Side chains for a minibinder against a microsporidian repressor

A phenylalanine on a loop, next to an arginine, marks a binding site made largely of helices. The target is a class 2 transcriptional repressor from Microsporidia, similar to yeast NCB1, and its partner is a four-helix minibinder of 80 residues. All structures and binding effects here are model predictions, not experimental findings.

Target sequence: MPKQESQKKKLTRFPISRLKRIMQLNEDIGKIGASVPVVASKAIEMFLTEIVGLTLKEARKKSSSRMSSEFIIRATESDPKFAFLKNMEQFKNRE

Starting binder: MSPLARKLENALEDLDTGRRTVSPATLRRYKRRIDEKYPDLSRDEKAAALVVLAILAAAGGDVSDEGIDHVVSIIERLRQ

The predicted pose of the binder on its target:
């Protein structure tokens, strides 16, 4: 029976231990239960999945199969819930 | 890996090592909106939302009220 390595854990792209440390360093985040880092990691993954979907939609309008920061910026430029991402891509990609 | 995922991973590492911080005033603004608009969220759900917001703010700058609302909506979908 082939056992794919995939059953380890799909993985959290964002390690739980680091999330806990960030929460401990930021008292304004407040008291946390044991599940909080896991939920935060899953939420970040879902957020990324949404942005990737929007970016692919923009790339398809240009008949491109590549995701680039230009498409991320286009996908988020007029949407208030993602507008802050425009600054992130511009600043990091300039250098 | 997507460029955005890499930027968020870098922001997480920078927050963890202290190379980057999110101001207390910024985090208090996010917390205030969450407390005022989403009183039904549990304490743990509010904390999870704030952690996500801190990472997003470190990676890309101040998150709009609409961005705060969207992060909360994702947390609510995970509630099941």
């Amino acid at each position: 029976m082939p056992k794919q390595e995939s059953q380890k854990k799909k993985l959290t792209r964002f390690p739980i231990s680091r999330l806990k440390r960030i929460m401990q360093l930021n008292e304004d985040i407040g008291k946390i239960g044991a599940s909080v880092p896991v939920v935060a990691s899953k939420a970040i993954e879902m957020f990324l999945t949404e942005i990737v979907g929007l970016t692919l939609k923009e790339a398809r309008k240009k008949s491109s199969s590549r995701m680039s920061s230009e498409f991320i910026i286009r996908a988020t430029e007029s949407d208030p819930k993602f507008a802050f991402l425009k600054n992130m891509e511009q600043f990091k990609n300039r250098e | 890996m997507s460029p955005l995922a890499r930027k968020l991973e870098n922001a997480l590492e920078d927050l963890d090592t202290g190379r980057r911080t999110v101001s207390p005033a910024t985090l208090r603004r996010y917390k205030r909106r969450i407390d005022e608009k989403y009183p039904d969220l549990s304490r743990d759900e509010k904390a999870a939302a704030l952690v996500v917001l801190a990472i997003l703010a470190a990676a890309g700058g101040d998150v709009s009220d609409e961005g705060i609302d969207h992060v909360v909506s994702i947390i609510e979908r995970l509630r099941q």

Mutations always refer to the binder. Each variant is made from and compared with the incumbent, the best design so far.

What do S2N and K7G do to the starting binder? Ser2 grazes target Met67, and Lys7 in helix 1 rests on target Met88.

Result: The modelled interaction gets stronger, and this becomes the incumbent. Both new residues make only light contact, while binder Pro3 gains target Phe91. Shedding the lysine may let this end settle, though neither mutation is tested alone.

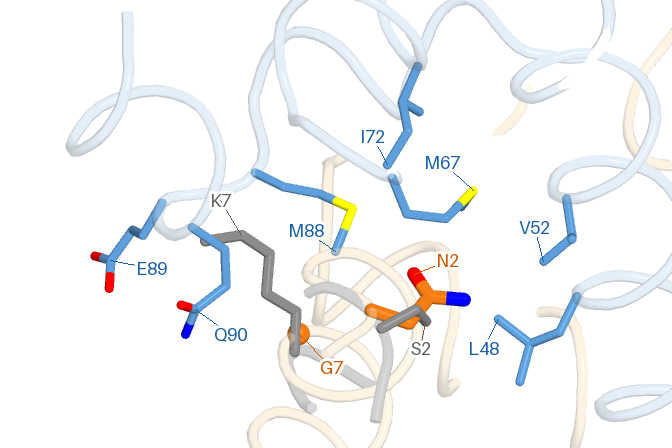
S2N and K7G near target Met67 and Met88, with old side chains gray, new ones orange and target residues blue. Dashes in these pictures mark polar contacts in a single prediction; only those that persist from model to model count as bonds in the text.

How do G7M and L78I fare? Gly7 skims target Met88 and Gln90, and Leu78 in helix 4 lies against target Lys42, Ala43 and Met46.

Result: Predicted binding is about the same, so neither is kept. Met7 leans more fully on its neighbours and Ile78 adds target Val39, but the extra contact brings no evident benefit.

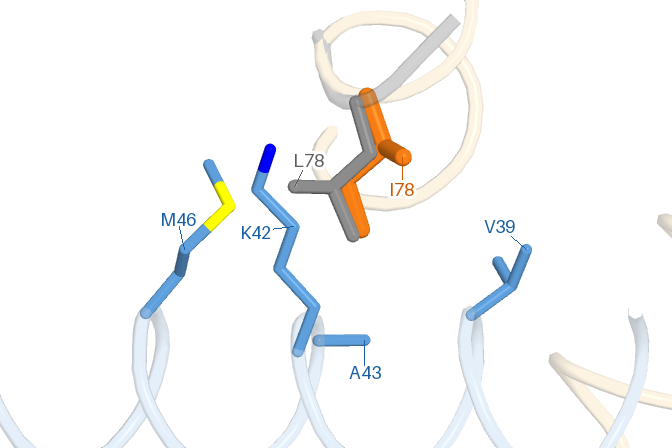
L78I beside target Val39, Lys42, Ala43 and Met46.

What about G61H, E66V and L78Q? Loop residue Gly61 brushes target Phe84, Glu66 in helix 4 meets target Pro80 and Lys81, and Leu78 sits as before.

Result: The model sees little difference, and the incumbent stays. His61 reaches target Phe84 and Leu85, Val66 keeps the same partners, and Gln78 hydrogen-bonds to the backbone of target Val39. Position 66 appears not to need its charge.

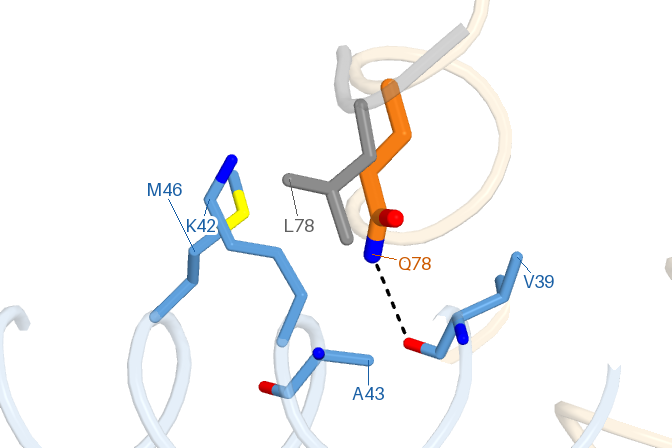
L78Q with target Val39, Lys42 and Met46.

Do D16E and R43E matter? Asp16 in helix 1 forms salt bridges with target Arg18 and Arg21, while Arg43 in helix 3 just reaches target Lys31.

Result: The modelled interaction holds level, and both are dropped. Glu16 pairs only with target Arg18, and Glu43 has no steady partner. New contacts elsewhere may offset the lost bridge.

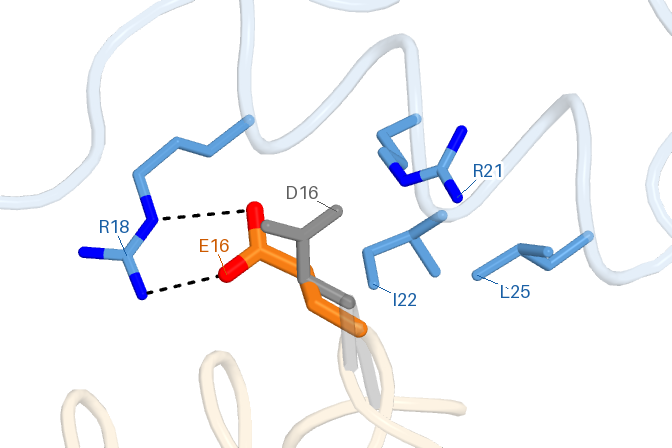
D16E facing target Arg18 and Arg21.

What follows from S64G and E66D? Loop residue Ser64 hydrogen-bonds to the backbone of target Pro80, and Glu66 lies over that proline and target Lys81.

Result: By the model, binding is about as likely, leaving the incumbent in place. Gly64 loses the bond and Asp66 keeps both neighbours, suggesting that this hydrogen bond is dispensable.

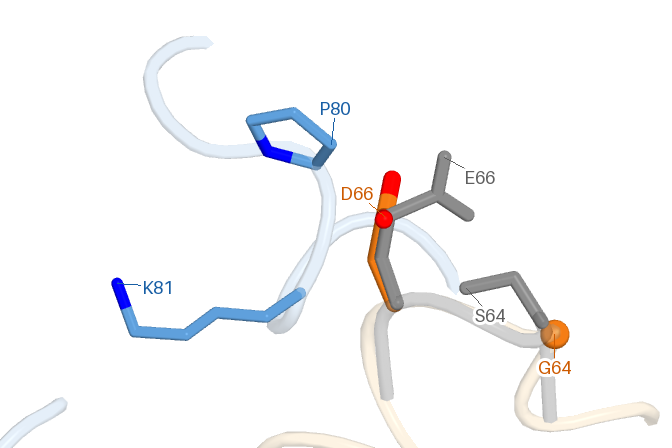
S64G and E66D near target Pro80 and Lys81.

How does the design respond to R20E and K31H? Loop residue Arg20 grazes target Glu89, and Lys31 in helix 2 grazes target Asp28.

Result: Predicted binding hardly moves, and neither is retained. Both positions lose contact, and the salt bridge from binder Arg28 to target Asp28 also goes. These charges seem to contribute little here.

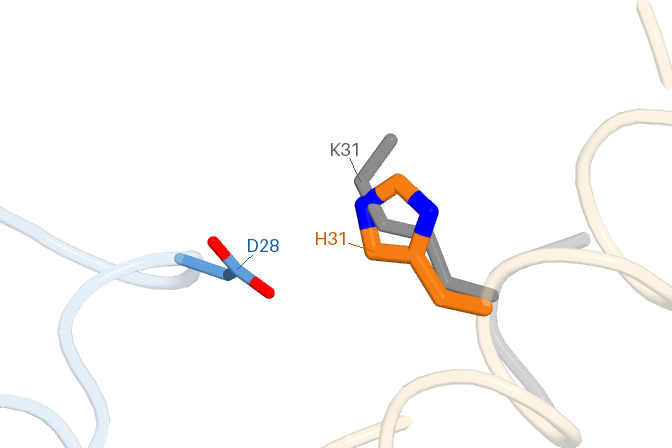
K31H near target Asp28.

What happens with D44L, V51L and S64M? In helix 3, Asp44 bonds to the backbone of target Gly33, and Val51 sits among target Met23, Ile29 and Ala40. Ser64 bonds to target Pro80.

Result: The modelled interaction is much the same, so the incumbent stands. Leu51 adds target Ile22, but both hydrogen bonds disappear. A packing gain and polar losses may cancel.

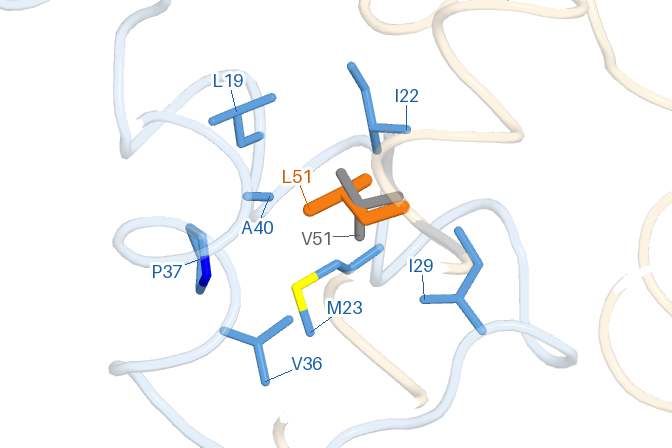
V51L among target Ile22, Met23, Ile29 and Ala40.

Do N10S and A48M shift anything? Asn10 in helix 1 skims target Gln90, and Ala48 in helix 3 fits against target Val39 and Ala40.

Result: No real change is predicted, and both are set aside. Ser10 remains peripheral, while Met48 exchanges target Ala40 for Val36. There seems to be room for a longer side chain, but no reward.

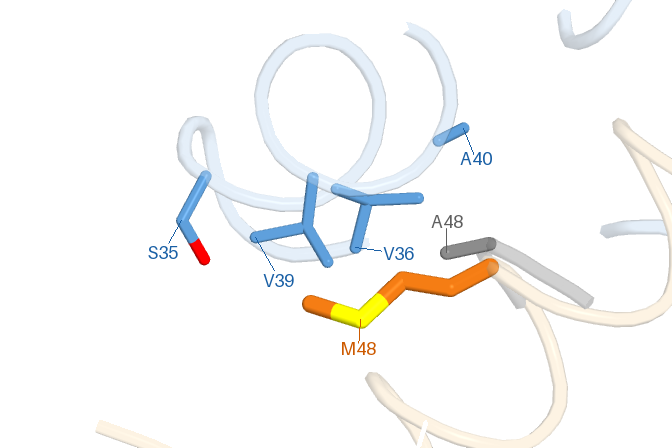
A48M beside target Val36, Val39 and Ala40.

What of A48S, I55S and I75Y? Ala48 sits as before, Ile55 in helix 3 brushes target Leu19, Ile22 and Ile44, and Ile75 in helix 4 brushes target Val39 and Ala43.

Result: The variant is about as likely to bind, by the model, and is not adopted. Ser48 hydrogen-bonds to the target backbone at Val36 and Ala40, Ser55 stays marginal, and Tyr75 covers target Val39 and Ala43. The new bonds may only repay the cost of taking a hydroxyl out of water.

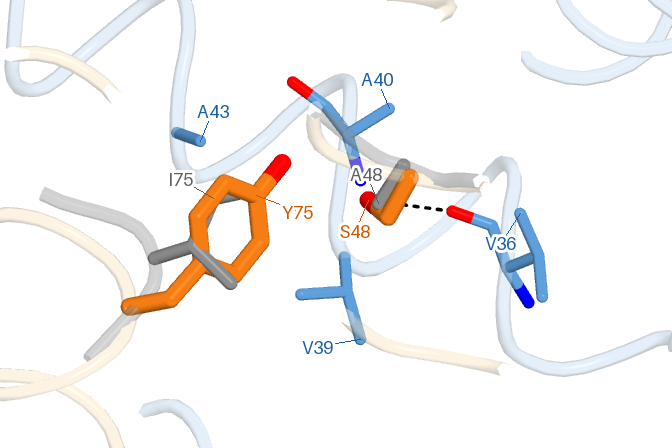
A48S and I75Y with target Val36, Val39, Ala40 and Ala43.

How does helix 1 take P3Y, L8R and L12F? Pro3 contacts target Ile72 and Phe91, Leu8 target Phe14 and Leu48, and Leu12 target Phe14, Arg18, Leu19 and Ile22.

Result: The modelled interaction gets weaker, and the variant is discarded. The binder shifts, putting Tyr3 on target Met67, Arg8 on target Val52, and Phe12 on target Arg13 and Phe14. Binder Leu4 leaves its former partners. A charge in a hydrophobic patch is a plausible cause, though the bulky rings could share the blame.

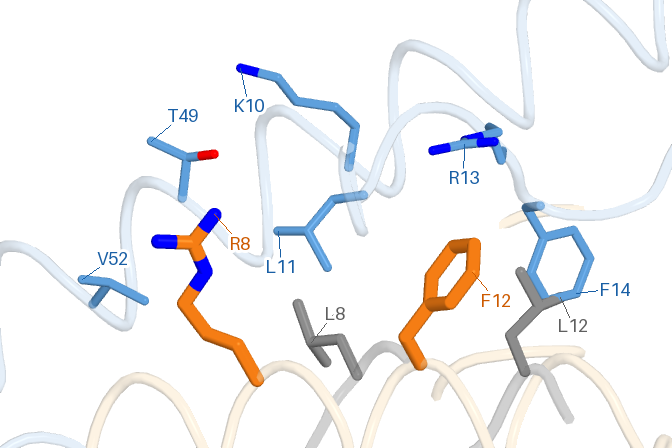
L8R and L12F near target Arg13, Phe14 and Val52, with the old binder laid onto the new pose.

What comes of K31G with V51L? Lys31 lightly meets target Asp28, and Val51 contacts target Met23, Ile29 and Ala40.

Result: Binding becomes more likely, by the model, and both mutations carry forward. Gly31 has no steady contact, while Leu51 keeps the valine's partners and adds target Leu19 and Ile22. Leucine probably fills this hydrophobic patch better, a gain its earlier companions may have masked, although Gly31 could also contribute.

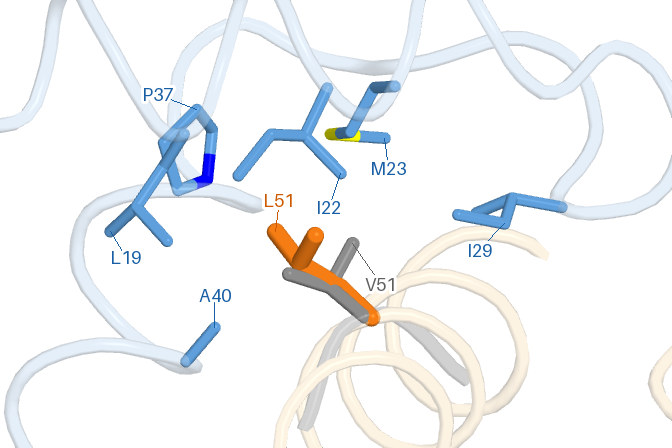
V51L among target Leu19, Ile22, Met23 and Ile29.

Where do E9A and L27K lead? Glu9 in helix 1 pairs with target Arg13 and touches target Phe14. Leu27 in helix 2 rests on target Asn26 and Asp28.

Result: Computed binding stays level, and the incumbent remains. Lys27 hydrogen-bonds to target Asn26, but the salt bridges from binder positions 9 and 28 are lost. The effects may balance, or each may be small.

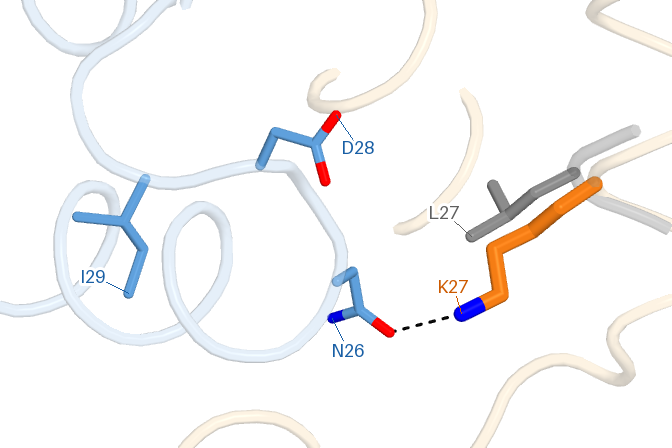
L27K beside target Asn26, Asp28 and Ile29.

What do M1S and A54I change? Met1 grazes target Met67, and Ala54 in helix 3 has no steady contact.

Result: The modelled interaction strengthens, giving a new incumbent. Ser1 stays peripheral, whereas Ile54 reaches target Ile22 and Asn26. Filling space that alanine leaves empty is the likelier explanation, though the two mutations are not separated.

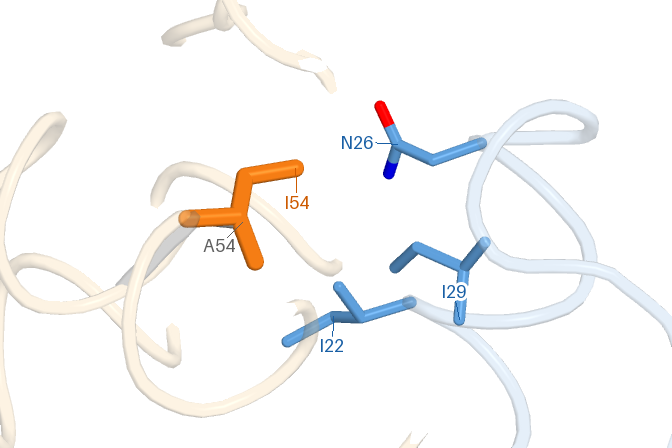
A54I with target Ile22, Asn26 and Ile29.

How about G7P, D16E and R20A? Gly7 skims target Met88 and Gln90, Asp16 pairs with target Arg18 and Arg21, and Arg20 now forms a salt bridge with target Glu89.

Result: This variant is less likely to bind, by the model, and is dropped. Pro7 meets target Met88, Glu16 keeps its bridges, and Ala20 loses contact. Binder Pro3 and Ala5 also lose packing, so proline may be distorting helix 1, with the missing bridge perhaps adding to the cost.

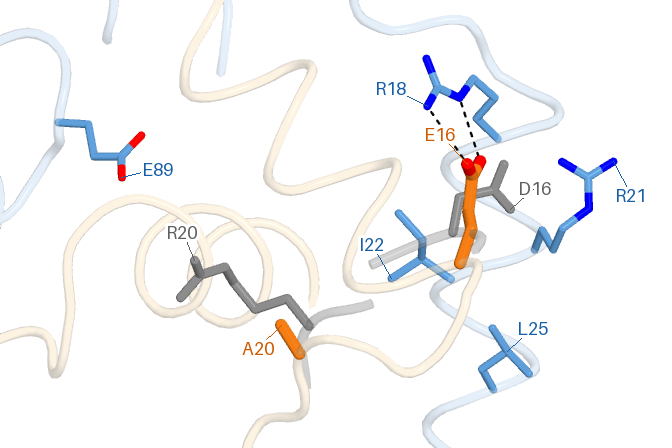
D16E and R20A near target Arg18, Arg21 and Glu89.

What is the effect of G7R and E9M? Gly7 still skims target Met88 and Gln90, and Glu9 lies against target Arg13 and Phe14.

Result: The predicted interaction weakens, so neither is kept. Arg7 pairs with target Glu95 and Met9 meets target Phe14 and Pro15, but binder Pro3 loses target Phe91. A long, positive residue may suit position 7 poorly, as the starting lysine also hints, though Met9 cannot be excluded.

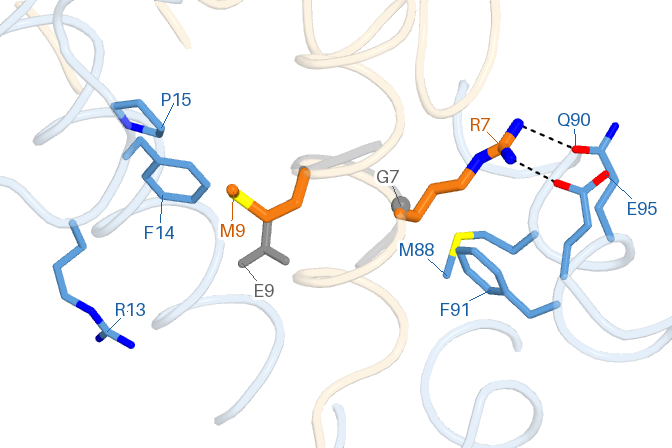
G7R and E9M with target Phe14, Pro15, Phe91 and Glu95.

What happens when L27K accompanies G31K? Leu27 rests on target Asn26 and Asp28, and Gly31 has no steady partner.

Result: The model finds binding about equally likely, and the incumbent holds. Lys27 bonds to target Asn26 and pairs with target Asp28, which Lys31 only brushes. Binder Arg28 loses its bridge to that aspartate, so one charge may simply replace another.

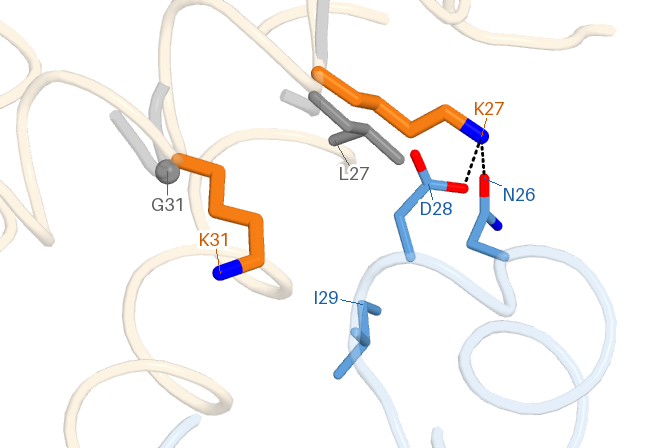
L27K and G31K near target Asn26 and Asp28.

And L27K with G60A and S64P? Leu27 sits as before, Gly60 at the end of helix 3 skims target Phe84, Asn87 and Met88, and Ser64 bonds to target Pro80.

Result: The modelled interaction gets stronger, and all three are kept. Ala60 settles against target Phe84 and Leu85, Pro64 trades the hydrogen bond for contact with that phenylalanine, and Lys27 again pairs with target Asp28. Since earlier variants with L27K bring no gain, the new nonpolar packing is the more probable source.

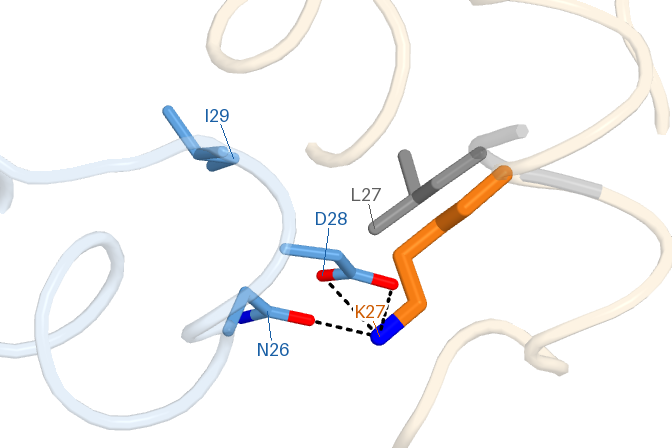
L27K with target Asn26, Asp28 and Ile29.

This variant is the best overall and, by the model, far more likely to bind than the start. It carries M1S, S2N, K7G, L27K, K31G, V51L, A54I, G60A and S64P.

Final binder: SNPLARGLENALEDLDTGRRTVSPATKRRYGRRIDEKYPDLSRDEKAAALLVLIILAAAAGDVPDEGIDHVVSIIERLRQ

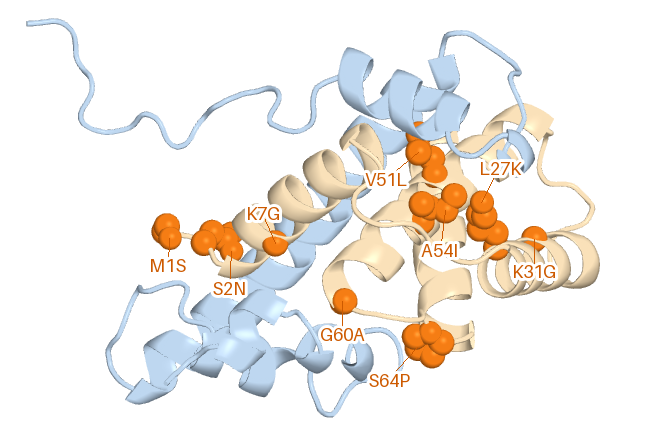
The final complex, with the target pale blue, the binder pale orange and side chains that differ from the start as orange spheres.

What does this target want from a binder? The predictions mainly favor well-fitted nonpolar side chains. Binder leucines 4, 8 and 12 cover the surface around target Leu48 and Phe14. Larger aliphatic residues at binder positions 51 and 54 fill the patch around target Ile22 and Ile29, while compact Ala60 and Pro64 join Leu56 around target Phe84. Binder His70 and Ile74 lie on target Phe47, though no variant tests them.

Among polar contacts, the favored design keeps an acid at binder position 16 facing target Arg18 and Arg21, and a base near target Asp28. Further hydrogen bonds and salt bridges bring little predicted benefit, and binder positions 48, 66 and 78 tolerate varied chemistry. With the caution that these mutations come in groups, the predictions argue against proline or a long positive side chain at binder position 7, and against combining a charge at 8 with bulky rings at 3 and 12.